# Nanobody substitutions at the surface of a HigB family toxin

Target, a type II toxin-antitoxin system HigB family toxin from Cyanophyceae: MELIGQYQLRKDAAKYGDTHRTIEAWMRVVEEAEWSNITQVRKTYPSADYVKGRTVFNIKGNSYRLITVIDYSLQIIVYETFLTHAEYDKYQF

Starting nanobody: QVQLQESGGGLVQAGGSLRLSCAASGSISSKAAMGWYRQAPGKQREFVAISLSGYLFYAGSVKGRFTISRDNAKNTVYLQMNSLEPEDTAVYYCNVRRGSRTYWGQGTQVTVSA

Backbone model:
Amino acid sequence: MELIGQYQLRKDAAKYGDTHRTIEAWMRVVEEAEWSNITQVRKTYPSADYVKGRTVFNIKGNSYRLITVIDYSLQIIVYETFLTHAEYDKYQF
Amino acid sequence: QVQLQESGGGLVQAGGSLRLSCAASGSISSKAAMGWYRQAPGKQREFVAISLSGYLFYAGSVKGRFTISRDNAKNTVYLQMNSLEPEDTAVYYCNVRRGSRTYWGQGTQVTVSA
């Protein structure tokens, strides 16, 4: 898929220590993926969730949430925001 | 096929504003993604803004200063650029994503003087 917002994702995730390797791996997986639906996303990331039009990925176990918008027909994924678990509990979709 | 024509570029003083337009000359779906990219001399083309499925996304460097909008009846996407800085100097490209195809315009030069 085409990933949009890579620079901002790297910048946001860099605020938190050891996220770099996990985020770079996630970006590579996304760029190589041809997901057609959330079921296919979950084959790669079983804990991925769909909430009010967003696809949410868990990063470093449950420590962080990576919020995206995916258009499967266009094969585009757009980075929205990167949150701690506590921030996610308060996040307005 | 889709052909894209950017307009509205030019020379502007820092702190000024410009409005870019991109008209599509072919049939496009209202569900197509439309966006703006830019390329400064000696740099890679970078993302600026995209309109996708009713969502608007911006590069961090332009958030709060630039606004993307879309007129589906005219097959046109706009980029309102406010509080322009010399670092915004670039060729601005419109693009349209429809199915597996990506269409690019020829670009319009924006030059921001100090």

The site lay mainly on target strands, where hydrophobic Ile4, Val69, Ile76 and Val78 were accompanied by charged Glu2, Arg54, Asp71 and Glu80. The starting nanobody engaged it through CDR2 and CDR3, while framework Phe47 rested on target Ile4 and framework Gly60 made a backbone hydrogen bond to target Gln8. Numbering is sequential along each chain.

All structures and binding effects described here were computed, not measured. Each variant was built on and compared with the reference, the best design up to that point.

## Variant 1

Y55P, in CDR2, was predicted to be deleterious and was discarded. Binder Tyr55 had packed against target Arg54 and Val69, whereas the proline variant could not be placed reliably. Proline offers less packing surface and constrains the backbone, either of which may have mattered.

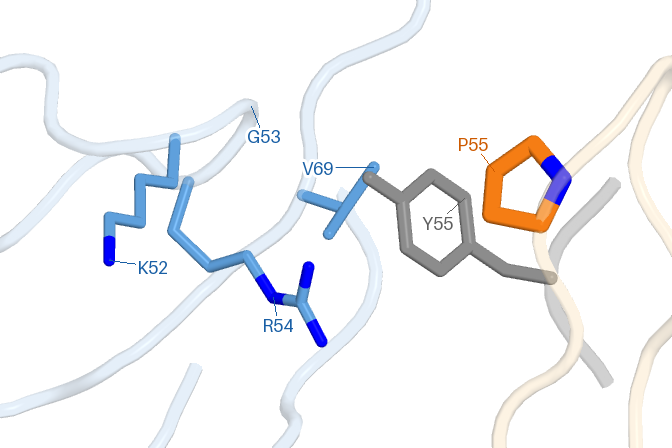
Y55P near target Arg54 and Val69, with the old side chain gray, the new one orange and target residues blue. Dashes in these pictures mark polar contacts in a single prediction; only those that persist from model to model count as bonds in the text.

## Variant 2

With F57L + R97E + G99Y, the modelled interaction got weaker, and the reference was retained. The nanobody adopted a different pose, in which its Leu57 only grazed target Val69 and Val78 and its Tyr99 found no steady partner. Reversing the charge at CDR3 position 97 removed a salt bridge to target Glu2, and the glutamate instead met target Ile4 and the Gly5 backbone. Charge repulsion may have encouraged the shift.

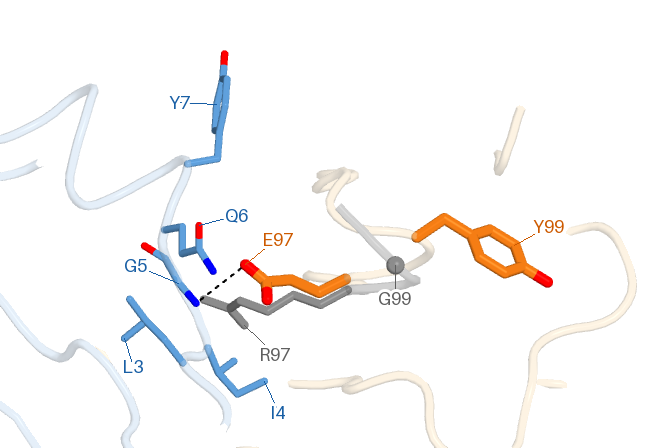
R97E and G99Y near target Ile4 and Gly5, with the old binder superimposed on the new pose.

## Variant 3

F57W was expected to give a much weaker binder and was dropped. Phe57 in CDR2 had rested on target Val69 and Val78, but tryptophan left the binding pose uncertain. The larger indole ring was probably too bulky for this patch.

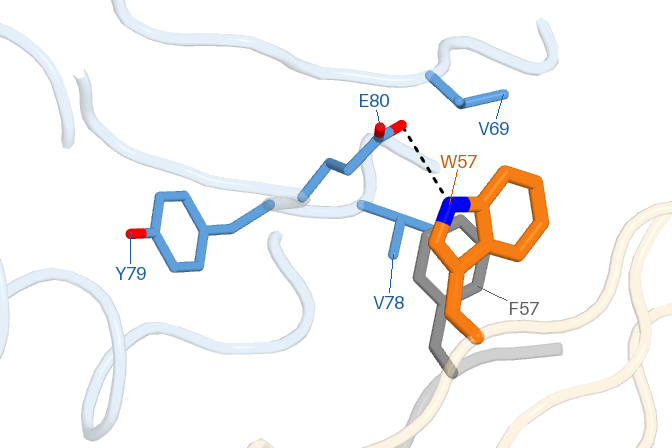
F57W beside target Val69, Val78 and Glu80.

## Variant 4

S53R, in CDR2, was predicted to be strongly beneficial and became the reference. The serine had hydrogen-bonded to target Asp71. Arginine formed a salt bridge with that residue and also reached the backbone of target Ile70, while binder Leu52 gained packing on target Ile76. A long, positively charged hydrogen-bond donor appeared well suited to a carboxylate with accessible backbone nearby.

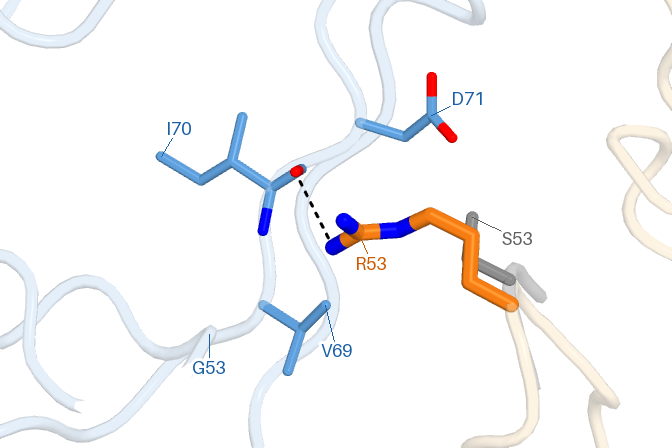
S53R beside target Ile70 and Asp71.

## Variant 5

R53N + F57W + R98D made the modelled interaction much weaker and was not kept. No dependable pose emerged. The variant gave up the salt bridge of binder Arg53 and a glancing contact of Arg98 with target Leu74. It also repeated F57W, which had been damaging alone, so the cost of the other substitutions remained unclear.

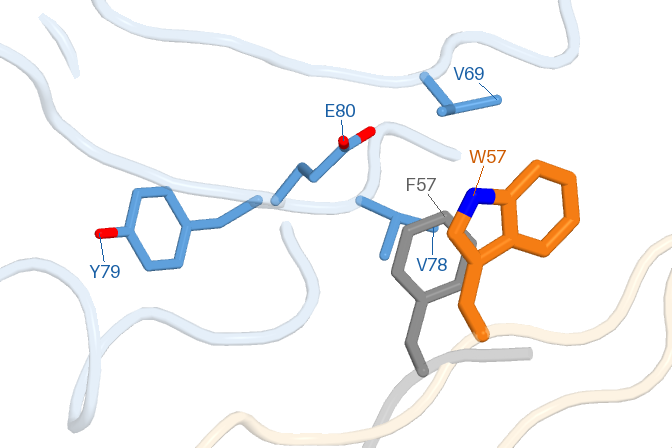
F57W near target Val69, Val78 and Glu80.

## Variant 6

The Y55F variant was expected to be a stronger binder and replaced the reference. Phenylalanine preserved the packing on target Arg54 and Val69 and extended it to target Gly53. The tyrosine hydroxyl had made no identified hydrogen bond, so its removal may have let the ring settle without burying an unpaired polar group.

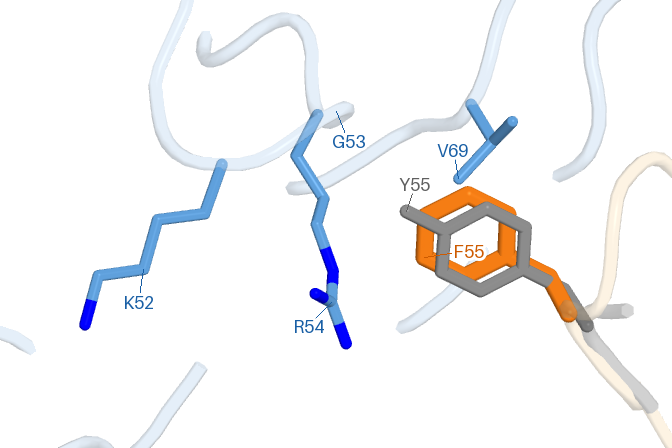
Y55F against target Gly53, Arg54 and Val69.

## Variant 7

K31V + I50F + F57I was predicted to be strongly deleterious and was rejected. Binder Phe50 packed on target Ile4, Ile76 and Val78, which isoleucine had only brushed. Binder Ile57 kept the phenylalanine's partners, while Val31 in CDR1 lost the lysine's faint contacts. Packing grew elsewhere too, but hydrogen bonds from binder Arg53 to the target Ile70 backbone and from binder Gly60 to target Gln8 disappeared. The extra bulk may have displaced these polar contacts.

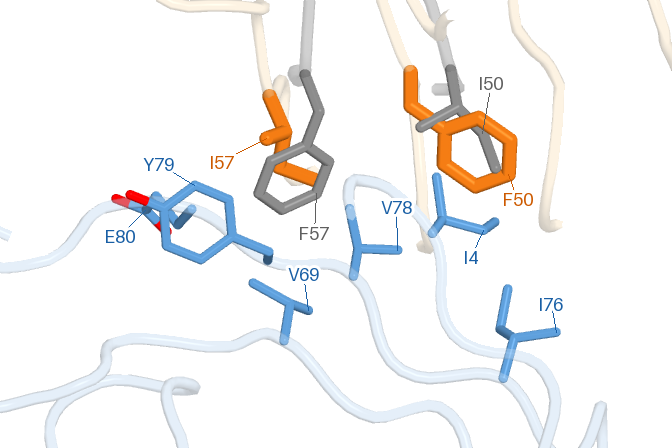
F57I and I50F near target Ile4, Val69, Ile76 and Val78.

## Variant 8

With L52I + F57L + S100R, the modelled interaction got stronger, and all three were carried forward. Binder Ile52 added target Val78 to the leucine's contacts with Asp71 and Ile76. Binder Leu57 still covered target Val69, Val78 and Glu80, and Arg100 in CDR3 lightly touched target Gln75. Binder Ile50 also gained packing on target Val78, while Arg53 hydrogen-bonded to target Tyr50 and packed on Asp71. A closer CDR2 fit was a plausible explanation, although no single substitution could be credited.

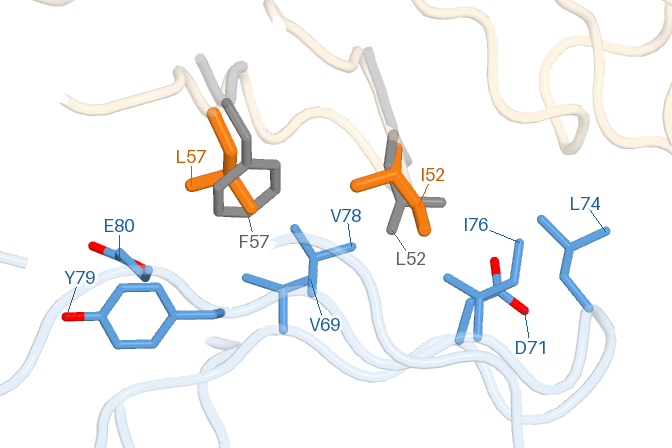
L52I and F57L near target Val69, Asp71, Ile76 and Val78.

## Variant 9

F55Y + L57D + R100I was expected to yield a much weaker binder, leaving the reference unchanged. The complex could not be modelled with confidence. Besides restoring the less favored tyrosine, this variant put a carboxylate where binder Leu57 had covered two target valines and Glu80. Burial of that charge, or repulsion by the glutamate, could have contributed.

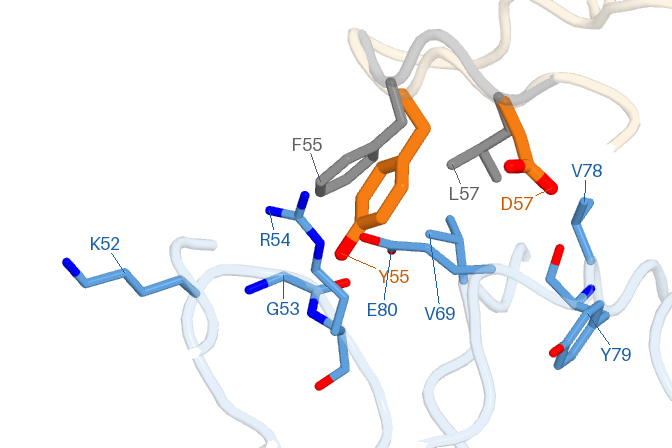
F55Y and L57D near target Arg54, Val69, Val78 and Glu80, superimposed on the earlier design's pose.

## Variant 10

For K31H + R97L + R100K, the prediction was strongly deleterious, and the set was discarded. Binder Leu97 kept the packing on target Ile76 but lost the Glu2 salt bridge. Binder His31 remained peripheral, and Lys100 no longer grazed target Gln75. These modest changes did not clearly explain so large an effect.

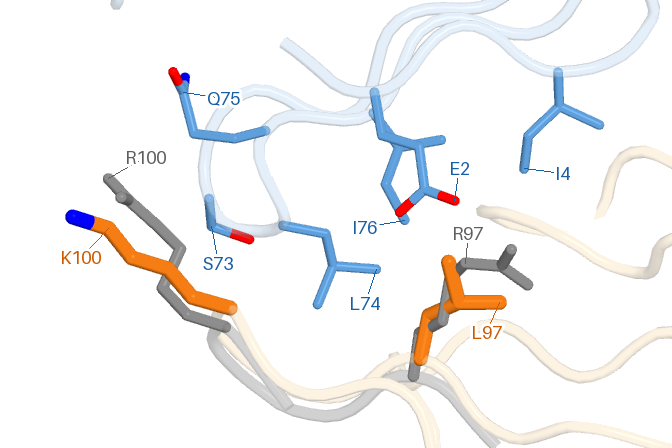
R97L and R100K near target Glu2, Gln75 and Ile76.

## Variant 11

F55I was predicted to be neutral, so phenylalanine stayed. Isoleucine packed on the same target residues, Gly53, Arg54 and Val69, and binder Ile52 gained contact with Val69. The position apparently needed hydrophobic surface but not necessarily an aromatic ring.

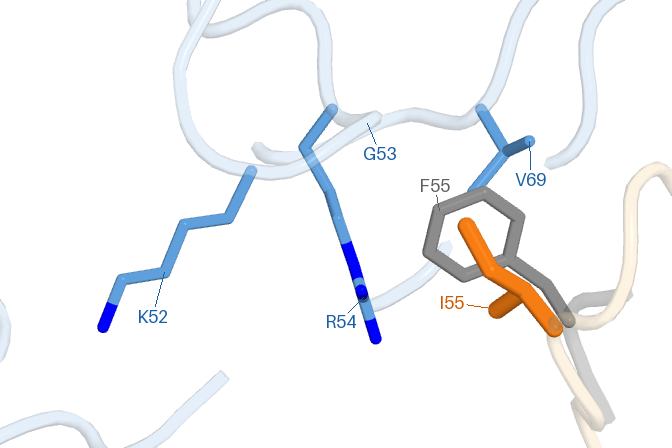
F55I against target Gly53, Arg54 and Val69.

## Variant 12

The modelled interaction became much weaker with I52R + R97M + R100L, which was set aside. No convincing pose was found. A long, charged side chain may have fitted poorly where binder Ile52 had packed on target Asp71, Ile76 and Val78, despite the nearby aspartate. The simultaneous loss of two CDR3 arginines prevented a firm attribution.

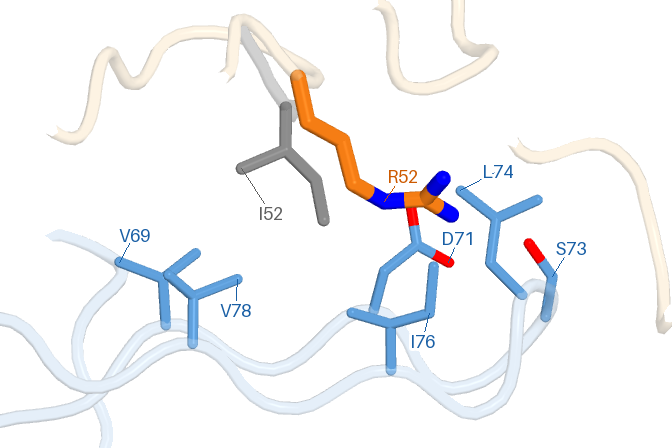
I52R near target Asp71, Ile76 and Val78, superimposed on the earlier design's pose.

## Variant 13

R53G + F55E + G99Y was expected to produce a much weaker binder and was not adopted. Binder Arg53 had hydrogen-bonded to target Tyr50 and the backbones of target Gly53 and Ile70, whereas glycine made no lasting contact. Binder Glu55 formed a salt bridge with target Arg54, and Tyr99 stayed marginal. The new charge pair apparently could not offset the lost hydrogen bonds and ring packing.

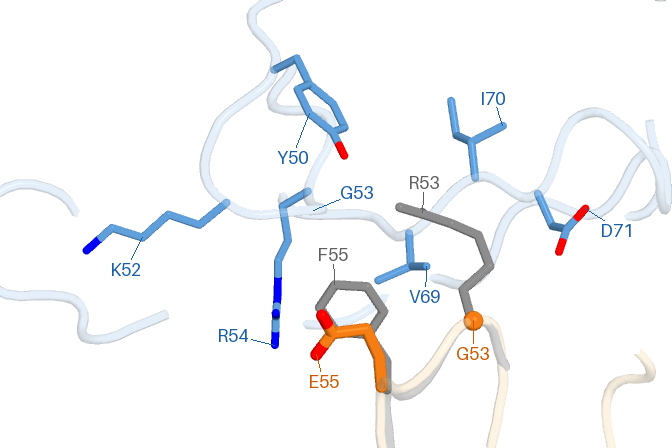
F55E and R53G near target Tyr50, Arg54, Ile70 and Asp71.

## Variant 14

R53Y + L57F + R100W was predicted to be strongly deleterious and was dropped. Binder Tyr53 hydrogen-bonded to and packed on target Asp71 but reached none of the arginine's other partners. Binder Phe57 kept the leucine's contacts, and Trp100 made no stable ones. Binder Ile50, Ile52 and Phe55 each lost some packing, suggesting a general loosening of CDR2.

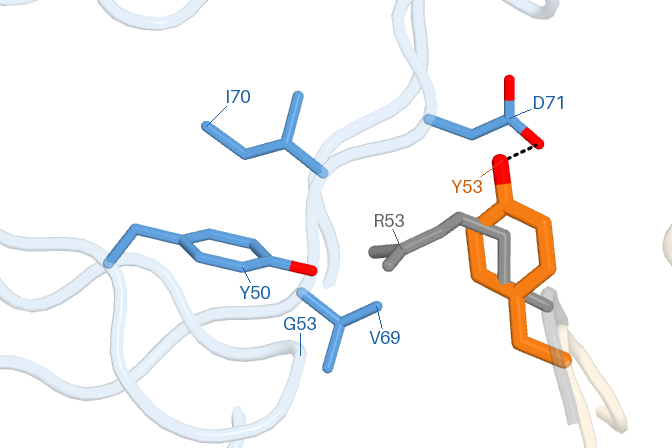
R53Y near target Tyr50, Ile70 and Asp71.

## Variant 15

R97V left the modelled interaction essentially unchanged, and arginine was retained. Valine gave up the salt bridge to target Glu2, kept the packing on Ile76 and added Leu74. The salt bridge therefore seemed dispensable, perhaps because hydrophobic contact compensated. Its loss alone was thus unlikely to explain variant 10.

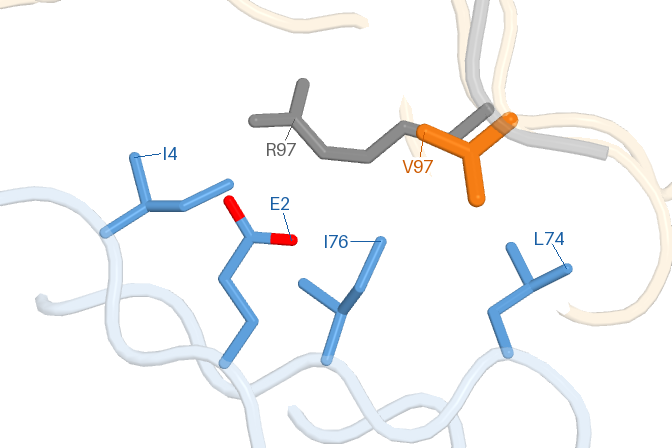
R97V near target Glu2, Leu74 and Ile76.

## Variant 16

The R53Y + R97G + G99K variant was expected to be a much weaker binder and was rejected. Its placement on the target was uncertain. It removed both the guanidinium group of binder Arg53 and the side chain that had covered target Ile76 from position 97. Either loss could have mattered, as could lysine replacing the flexible Gly99.

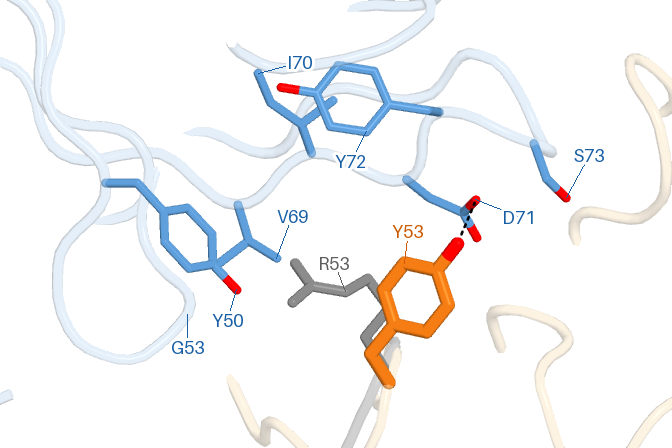
R53Y near target Tyr50, Gly53, Ile70 and Asp71.

## Variant 17

The predicted effect of R100L was neutral, and the reference stood. Leucine packed on target Gln75, which arginine had only skimmed. The added contact brought no clear benefit, consistent with a position at the interface rim.

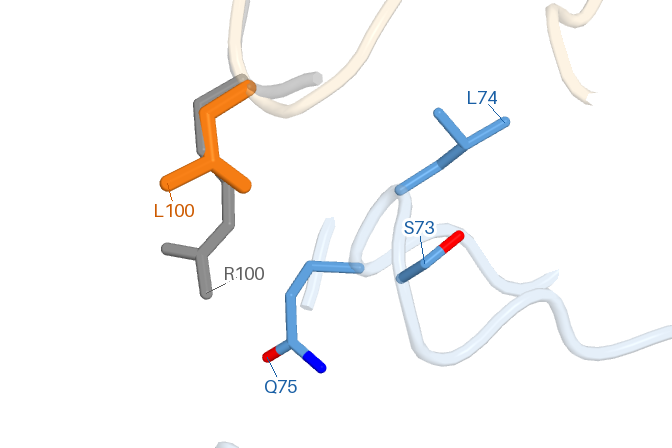
R100L beside target Leu74 and Gln75.

## Variant 18

R53Y alone made the modelled interaction much weaker and was discarded. Tyrosine still packed on target Asp71, but the hydrogen bonds to target Tyr50, Gly53 and Ile70 vanished, and binder Ile52 lost contact with target Val78. Bulk evidently could not replace arginine's charge and multiple donors. This substitution may have been enough to account for variants 14 and 16.

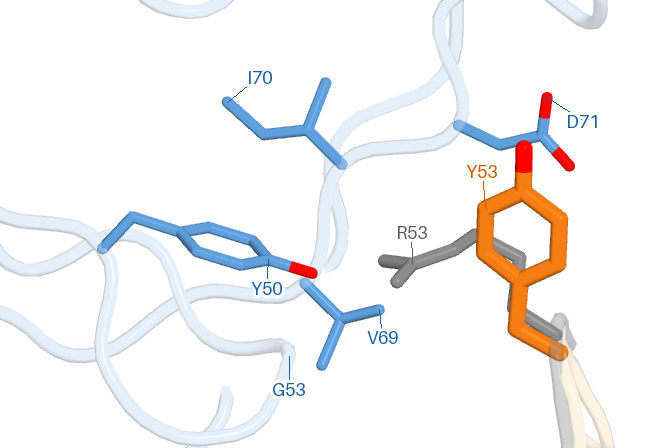
R53Y near target Tyr50, Gly53, Ile70 and Asp71.

## Final design and target preferences

The best design was variant 8, carrying L52I + S53R + Y55F + F57L + S100R. It had a confidently modelled interface and was expected to be a much stronger binder than the starting nanobody.

Final sequence: QVQLQESGGGLVQAGGSLRLSCAASGSISSKAAMGWYRQAPGKQREFVAISIRGFLLYAGSVKGRFTISRDNAKNTVYLQMNSLEPEDTAVYYCNVRRGRRTYWGQGTQVTVSA

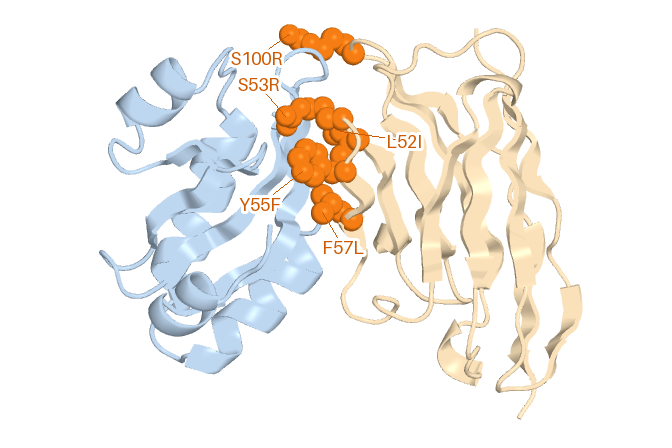
The final complex, with the target pale blue, the binder pale orange and side chains that differ from the start as orange spheres.

The predictions favored an interface carried by CDR2, above all by arginine at binder position 53, lying against target Asp71 and hydrogen-bonding to target Tyr50 and nearby backbone. Around it, they favored moderately sized hydrophobic side chains over target Val69, Ile76 and Val78: isoleucine at binder positions 50 and 52, phenylalanine or isoleucine at 55, and leucine or phenylalanine at 57. Framework Phe47 and Gly60 supplied further contacts. CDR3 was more permissive, accepting arginine or valine at 97 and arginine or leucine at 100.

Tyrosine at binder position 53, proline at 55 and tryptophan at 57 were each predicted to be deleterious alone. Charged residues at 52, 55 or 57, glutamate at 97 and phenylalanine at 50 were also disfavored, though only in combination with other substitutions.